Side-chain edits in a nanobody against a virulence factor domain-containing protein

The target, a virulence factor domain-containing protein or one domain of it: MAEVTVVFWRDIPAQVIVGKGRRGAKVQLTERFEQAIDRCAMKIGAKDADAYLAEWRKAPPYEAEGEQEDVARREAARLEAEYDTERLKALIASDGWAKA

The starting nanobody, numbered sequentially along its chain: QVQLQESGGGLVQPGGSLRLSCAASGFTYGFYVMSWVRQAPGEGREWVSGILTGVGKIDYADSVKGRFTIARDNVKNTLYLLMDSLKSDDTAVYYCAKTFPPSGDLSDQEYDSWGQGTQVTVSS

The two are predicted to dock like this:
Amino acid sequence: MAEVTVVFWRDIPAQVIVGKGRRGAKVQLTERFEQAIDRCAMKIGAKDADAYLAEWRKAPPYEAEGEQEDVARREAARLEAEYDTERLKALIASDGWAKA
Amino acid sequence: QVQLQESGGGLVQPGGSLRLSCAASGFTYGFYVMSWVRQAPGEGREWVSGILTGVGKIDYADSVKGRFTIARDNVKNTLYLLMDSLKSDDTAVYYCAKTFPPSGDLSDQEYDSWGQGTQVTVSS
């Protein structure tokens, strides 16, 4: 079993971490996620670095079966499929927040 | 793909000045930490300076404060390090590095991309 942590900015995922420290596997999601975060963060303004940084969070970890690197790639692929163009567009329209 | 390419290193006398450049591609969007990190011969890497792009938060290592200035040209997507009052202790390979996602402390980042480095030598 491998421990998976997804890193979000508000409700937009950015990175998958499997394991801990430098020996863990890390996978960045593709550029479209960074672009979505960028569009939302520009609304905070250039002088509000602390507000921007405060929106980064780690989701509660969960367990998945497999080796760390395989789990990281698989979970990243799942997130890529789940957060399609329409979902990212909706998140951007709501300033990075998913609806309740 | 993120690519970082440093230039501007060279040999300079103590008290001299240099300007390092880091040409960047693959991340012209948004809010990243860009950093200068140096490594002297036989030593570990030492963080020098960083900037959170987009919002403009800047910090420096105490050893370079008042002598070095980090700057960014958004049009050229180029990071600079302006180094004044150089000392022999500044002799090192200087690397440009990128971090995404950023951590809150500019001096304590998990770098995801690195340049090849440029040599700075300060000697009389």
């Amino acid at each position: 079993m491998a421990e998976v942590t997804v890193v979000f900015w508000r409700d937009i995922p950015a990175q998958v971490i499997v394991g801990k420290g430098r020996r863990g596997a890390k996978v960045q999601l593709t550029e479209r996620f960074e672009q979505a975060i960028d569009r939302c963060a520009m609304k905070i303004g250039a002088k509000d670095a602390d507000a921007y940084l405060a929106e980064w969070r780690k989701a509660p970890p969960y367990e998945a079966e497999g080796e760390q690197e395989d789990v990281a790639r698989r979970e990243a692929a799942r997130l890529e499929a789940e957060y399609d163009t329409e979902r990212l567009k909706a998140l951007i329209a709501s300033d990075g927040w998913a609806k309740a | 793909q993120v690519q970082l390419q440093e230039s501007g290193g060279g040999l300079v006398q103590p008290g001299g000045s240099l300007r390092l450049s880091c040409a960047a591609s693959g991340f012209t969007y948004g809010f990243y930490v860009m950093s200068w990190v140096r490594q002297a011969p036989g030593e570990g890497r030492e963080w020098v300076s960083g900037i959170l792009t987009g919002v403009g938060k800047i910090d420096y290592a105490d050893s370079v404060k008042g002598r070095f200035t980090i700057a960014r040209d958004n049009v050229k997507n180029t990071l600079y390090l302006l180094m004044d009052s150089l000392k022999s202790d500044d002799t090192a390979v200087y690397y440009c590095a990128k971090t995404f996602p950023p951590s809150g402390d500019l001096s304590d980042q998990e770098y995801d991309s690195w340049g090849q480095g440029t040599q700075v030598t300060v000697s009389s």

All structures and outcomes here are computed rather than measured, and real binding may differ.

Round 1 tests p.Val55Pro/p.Pro102Asp. The binder's Val55, in CDR2, rests on target Gly45 and Ala49, and its Pro102, in CDR3, on target Tyr52, Leu53 and Trp56. Relative to the starting design, the current lead, the pair is predicted to disfavor complex formation. No reliable binding geometry emerges. A charge against hydrophobic side chains may be costly, but either edit could be responsible.

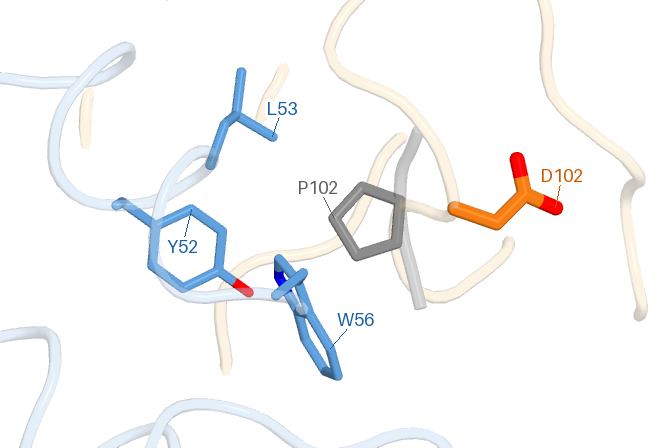
The p.Pro102Asp edit overlaid on the earlier pose, with the old side chain gray, the new orange, and target Tyr52, Leu53 and Trp56 blue. Only one of the repeated predictions is pictured each time, with dashes for its possible hydrogen bonds; the discussion ignores those that don't recur across predictions.

Round 2 makes p.Phe100Asn, replacing a CDR3 ring that touches target Ala14, Glu34 and Trp56. Predicted affinity sinks below the current lead's. The variant cannot be placed with confidence, perhaps because a small amide cannot supply the ring's nonpolar surface.

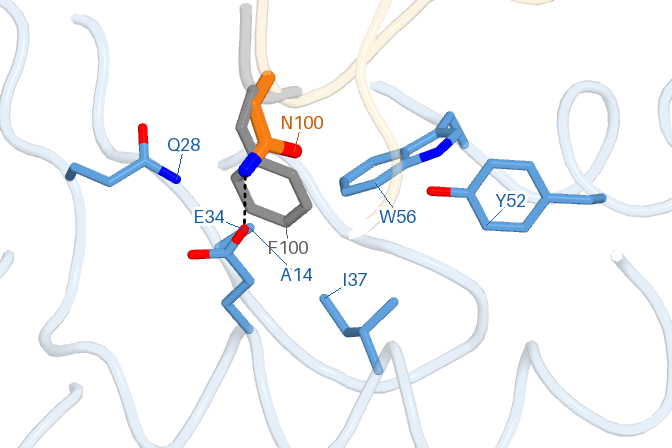
The p.Phe100Asn edit near target Ala14, Glu34 and Trp56.

Round 3 evaluates p.Glu110Thr/p.Asp112Ser. Binder Glu110 forms a salt bridge with target Lys26, while Asp112 has no steady partner. The result is modelled to bind about as tightly as the current lead, which stays. Thr110 hydrogen-bonds to Lys26, suggesting that the charge pair is dispensable.

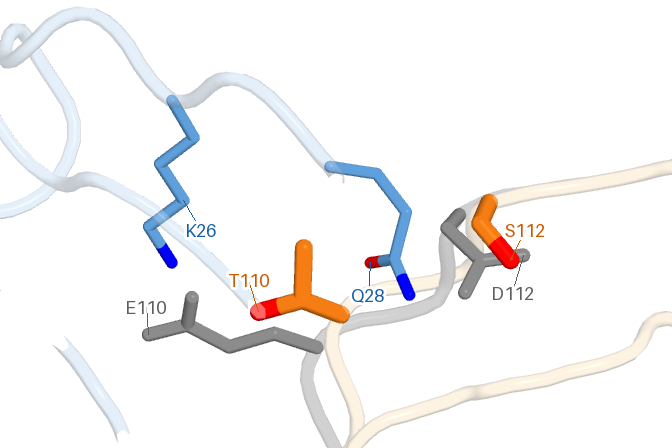
The p.Glu110Thr/p.Asp112Ser edits with target Lys26 and Gln28.

Round 4 brings p.Pro102Ala/p.Gly104His, changing the proline against target Tyr52, Leu53 and Trp56 and a glycine that grazes Leu53. The computed consequence for complex formation is a loss. The binder's placement is uncertain; lost proline rigidity and added histidine bulk are both possible causes.

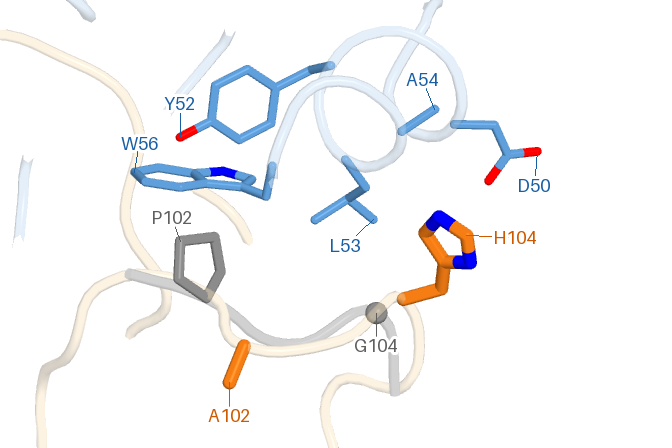
The p.Pro102Ala/p.Gly104His edits overlaid on the earlier pose, by target Tyr52, Leu53 and Trp56.

Round 5 changes that same proline alone, with p.Pro102Trp. With this edit, the binder is expected to underperform the current lead. No dependable pose results. Hydrophobicity alone seems insufficient, so proline's compact shape or backbone constraint may matter.

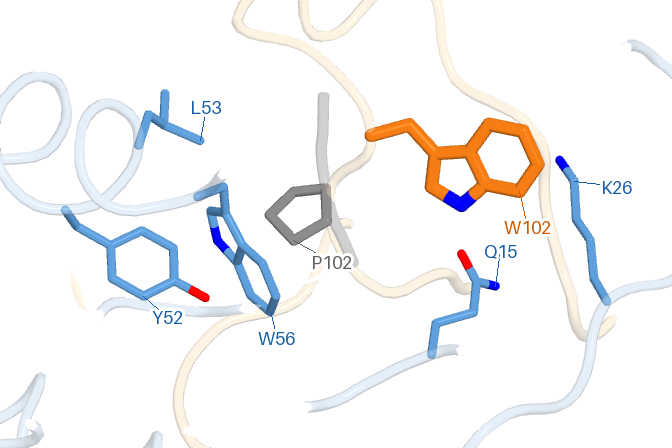
The p.Pro102Trp edit overlaid on the earlier pose, by target Tyr52, Leu53 and Trp56.

Round 6 tests p.Pro101Gln/p.Glu110Asn. Binder Pro101 lies against target Gln15 and Trp56, and Glu110 pairs with target Lys26. Relative to the current lead, the edits are predicted to disfavor binding. The new contacts are unresolved, although the earlier tolerance at position 110 casts more suspicion on the polar Gln101.

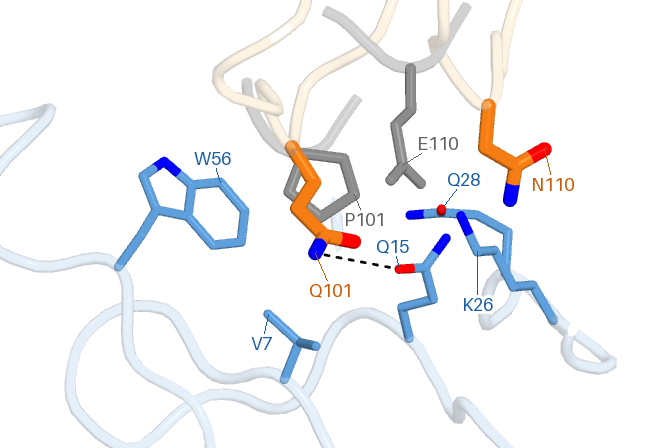
The p.Pro101Gln/p.Glu110Asn edits with target Gln15, Lys26 and Trp56.

Round 7 makes p.Pro101Ala/p.Ser107Asn, altering the same proline and a serine with no lasting target contact. Modelled affinity falls below the current lead's. The complex is poorly defined; alanine may offer target Trp56 too little surface, though its effect is not isolated.

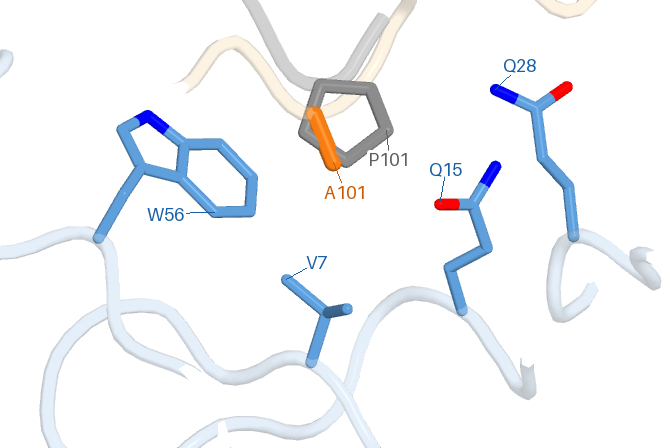
The p.Pro101Ala edit near target Gln15 and Trp56.

Round 8 evaluates p.Gly30His/p.Glu110Trp. Gly30, in CDR1, only brushes target Asp38, and Glu110 holds its salt bridge to target Lys26. The result is a tighter predicted binder and becomes the current lead. His30 makes backbone and side-chain hydrogen bonds to Asp38 and leans on target Met42, while Trp110 lies against target Gly21 and Lys26. Binder Tyr29 also gains packing and a hydrogen bond with target Glu34. Hydrogen-bond donors plausibly suit this acidic helix, but neither edit can claim the gain alone.

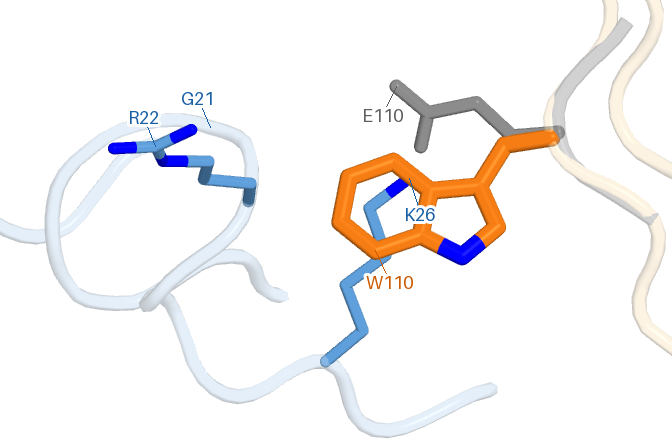
The p.Glu110Trp edit with target Gly21, Arg22 and Lys26.

Round 9 brings p.Pro101Ile, at the proline touching target Gln15 and Trp56. The computed consequence for binding is a large gain, and the edit is carried forward. Ile101 keeps both partners and adds target Ala14. Elsewhere, binder Val55 reaches target Asp48, and Phe100 loses a backbone hydrogen bond to target Gln28. The branched hydrocarbon probably fills the space over the target's strands better than proline does.

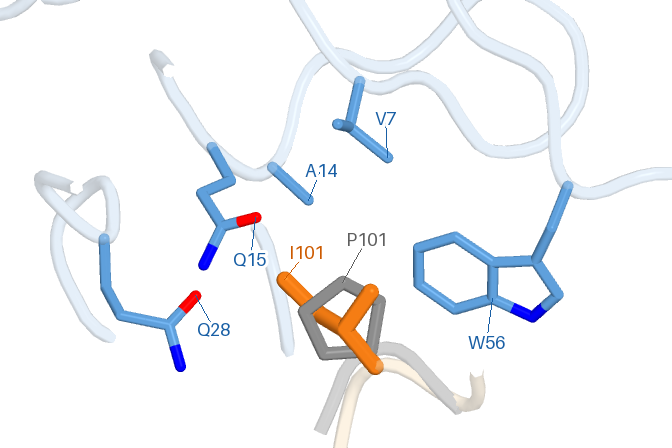
The p.Pro101Ile edit among target Ala14, Gln15 and Trp56.

Round 10 introduces p.Tyr29Phe/p.Asp112Ser. Binder Tyr29 touches target Glu31 and hydrogen-bonds to Glu34; binder Asp112 now hydrogen-bonds to target Gln28, close to the like-charged Glu34. With these edits, the binder is expected to fall far behind the current lead. The pose shifts, Phe29 loses steady contact, and Ser112 bonds to Glu34. Binder Thr28 takes over from His30 at target Asp38 and Met42. This rearrangement may explain the loss, whichever edit causes it.

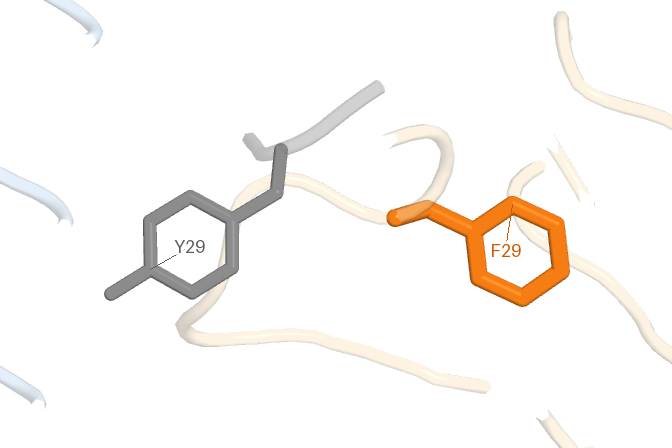
The p.Tyr29Phe edit, with the old binder overlaid on the new pose and no target residue close enough to draw.

Round 11 tests p.Thr28Arg/p.Pro102Gln. Binder Thr28 skims target Asp38, and Pro102 sits on target Leu53 and Trp56. Relative to the current lead, the pair is predicted to strongly disfavor complex formation. The binder moves: Gln102 meets target Val7 and Ile17, Arg28 grazes target Glu31, and binder Arg45 nears the like-charged target Arg22. Tyr29 and His30 both lose contacts, so a disturbed fit is the likely cause.

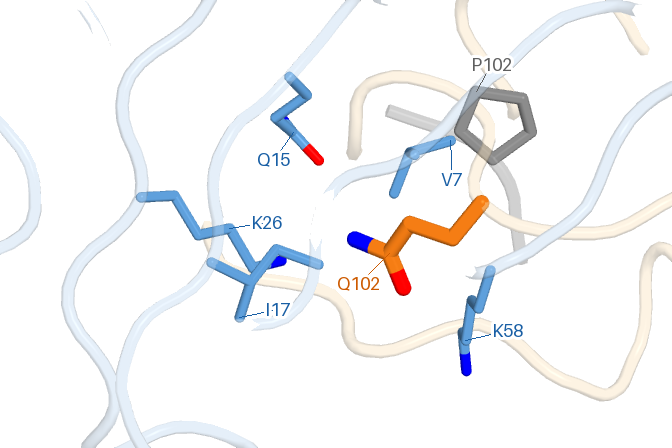
The p.Pro102Gln edit near target Val7 and Ile17, with the old binder overlaid on the new pose.

Round 12 makes p.Thr28Asp/p.Phe100Tyr. Thr28 scarcely reaches target Asp38, whereas Phe100 presses on target Glu34, Ile37 and Trp56. Predicted affinity sinks far below the current lead's. Tyr100 keeps those partners, Asp28 forms a backbone hydrogen bond to target Gln35, and Val55 leaves target Asp48. These contacts explain little, though burying a hydroxyl or adding negative charge beside an acidic helix could be costly.

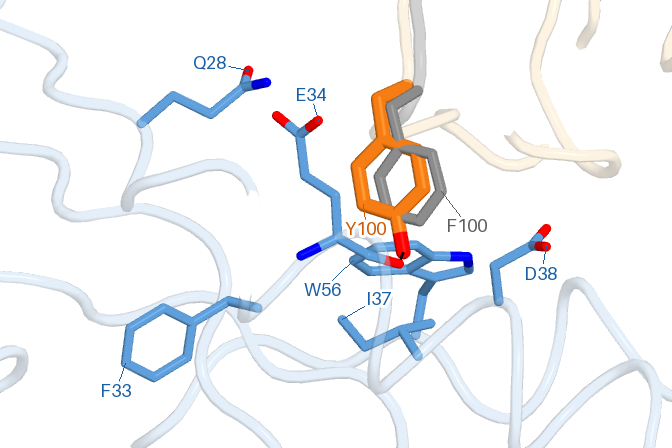
The p.Phe100Tyr edit among target Glu34, Ile37 and Trp56.

Round 13 evaluates p.Tyr29Gly, removing the side chain that meets target Glu31 and Glu34. The result is modelled to bind about as tightly as the current lead, which stays. Gly29 merely brushes target Asp38, and Ile101 adds target Gln28. The tyrosine seems dispensable, so its missing hydroxyl alone is unlikely to explain round 10.

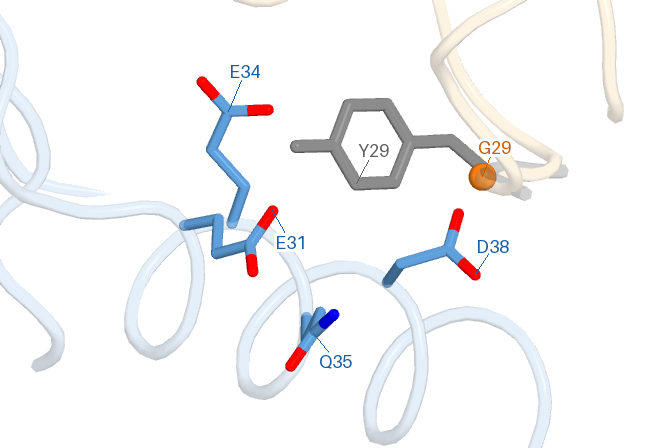
The p.Tyr29Gly edit beside target Glu31, Glu34 and Asp38.

Round 14 brings p.Gly54Trp/p.Val55Asp. In CDR2, Gly54 grazes target Ala46, and Val55 rests on target Lys47, Asp48 and Ala49. Computed binding shows little difference, and the pair is not kept. Trp54 covers target Ala49, Tyr52 and Leu53, and Asp55 hydrogen-bonds to the Ala49 backbone. Binder Leu52 loses its hold on target Tyr52 and Leu53, so gains and losses may cancel.

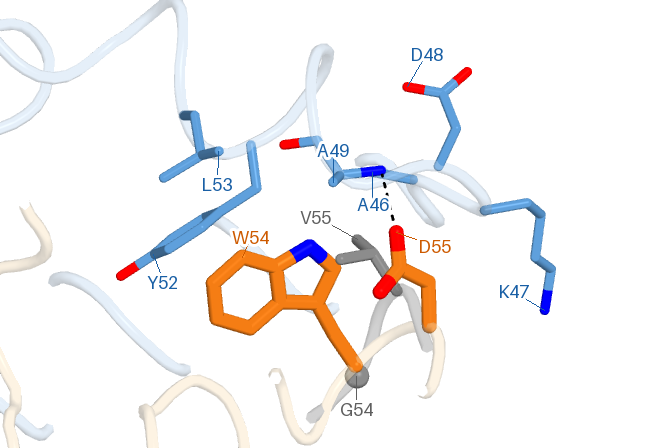
The p.Gly54Trp/p.Val55Asp edits with target Ala49, Tyr52 and Leu53.

Round 15 introduces p.Val55Gly/p.Ile101Leu. Val55 lies on that same target loop, and Ile101 on target Ala14, Gln15 and Trp56. With both edits, the binder is expected to trail the current lead by a wide margin. Leu101 adds target Val7 and Gln28, but Gly55 hardly reaches target Ala49, binder Lys57 leaves it, and binder Phe31 leaves target Ala46. A looser grip on the loop or leucine's different branching could be responsible.

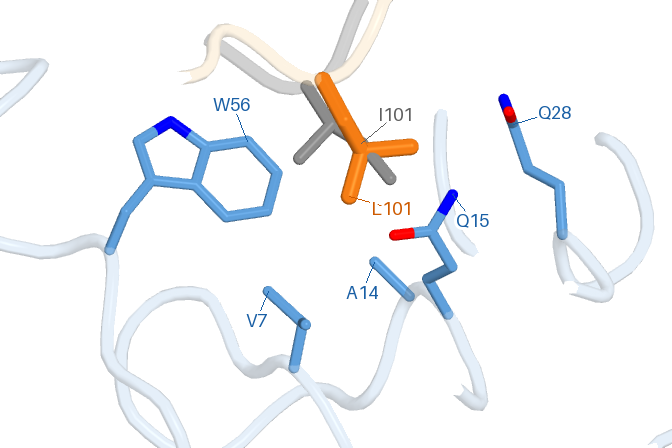
The p.Ile101Leu edit among target Val7, Ala14, Gln15 and Trp56.

Round 16 applies p.Phe100Asn to the current lead, where the ring meets target Glu34, Ile37 and Trp56. The edit is predicted to strongly disfavor complex formation. Asn100 touches and hydrogen-bonds to Glu34 but gives up Ile37 and Trp56. A polar bond apparently cannot replace this hydrophobic packing.

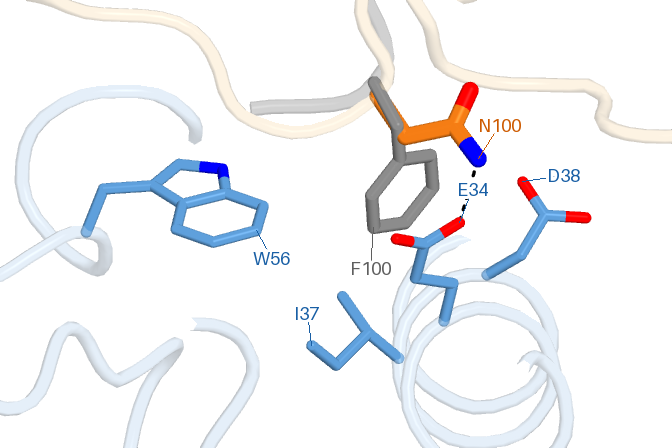
The p.Phe100Asn edit among target Glu34, Ile37 and Trp56.

Round 17 makes p.Phe31Ile/p.Phe100Pro, replacing that ring and a CDR1 ring lying on target Ala41, Met42, Ala46 and Tyr52. Modelled affinity drops far below the current lead's. Ile31 keeps its backbone hydrogen bond to target Asp38 and loses only Ala46, while Pro100 retains only target Glu34. Lost packing at position 100 is again a likely cause.

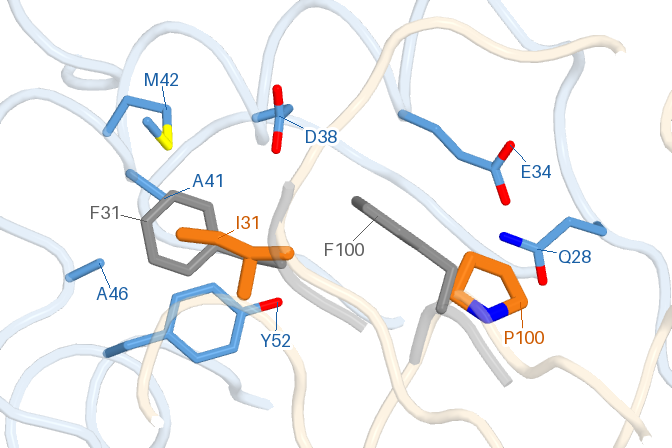
The p.Phe31Ile/p.Phe100Pro edits with target Glu34, Asp38, Met42 and Tyr52.

Round 18 evaluates p.Thr28Gln/p.Phe31Val, changing the threonine that skims target Asp38 and the same CDR1 ring. The result is predicted to bind about as tightly as the current lead, which stays. Gln28 remains peripheral, and Val31 keeps the contacts that Ile31 kept. A smaller hydrophobic residue seems tolerable, though a new salt bridge from binder Lys57 to target Asp50 may offset contacts lost by binder Tyr29 and Val55.

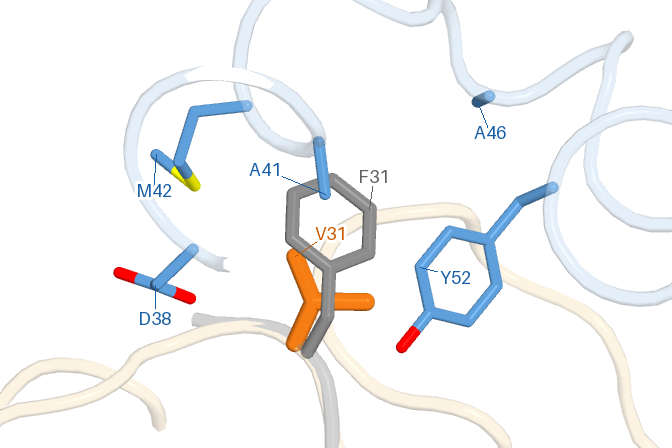
The p.Phe31Val edit near target Ala41, Met42 and Tyr52.

Round 19 brings p.Gly104Lys/p.Trp110Thr. Gly104 has no steady partner, and Trp110 lies against target Lys26. The computed consequence for binding is a gain, and the variant becomes the current lead. Lys104 only grazes target Leu53, as Thr110 does Lys26, so the contacts do not explain the improvement.

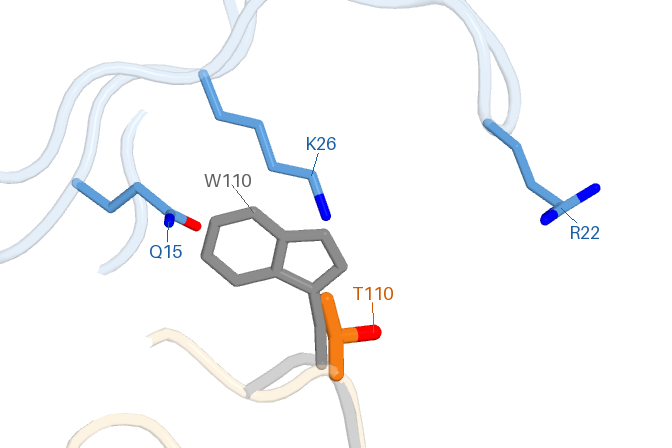
The p.Trp110Thr edit with target Gln15, Arg22 and Lys26.

The best design overall carries p.Gly30His/p.Pro101Ile/p.Gly104Lys/p.Glu110Thr, has a confidently modelled interface, and is predicted to bind far better than the start: QVQLQESGGGLVQPGGSLRLSCAASGFTYHFYVMSWVRQAPGEGREWVSGILTGVGKIDYADSVKGRFTIARDNVKNTLYLLMDSLKSDDTAVYYCAKTFIPSKDLSDQTYDSWGQGTQVTVSS

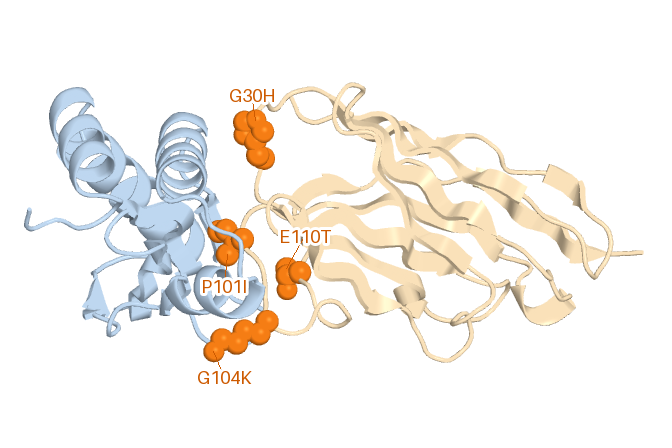
The final complex, with the target pale blue, the binder pale orange, and side chains that differ from the start as orange spheres.

The predictions favor a hydrophobic CDR3 segment around target Trp56: phenylalanine at binder position 100, isoleucine at 101 and proline at 102. In CDR1 they favor a hydrogen-bonding histidine at 30, facing target Asp38, and a nonpolar residue at 31 against target Ala41, Met42 and Tyr52. In CDR2, Leu52 covers target Tyr52 and Leu53, while Val55 and Lys57 meet target Ala49. Lysine at binder position 104 and threonine at 110 are favored as a pair, and neither the Tyr29 side chain nor a salt bridge to target Lys26 appears necessary.

The predictions argue most clearly against a small polar residue at binder position 100 and a bulky one at 102. On the weaker evidence of paired edits, they also discourage tyrosine or proline at 100, small or polar residues at 101 and 102, and glycine at 55 combined with leucine at 101.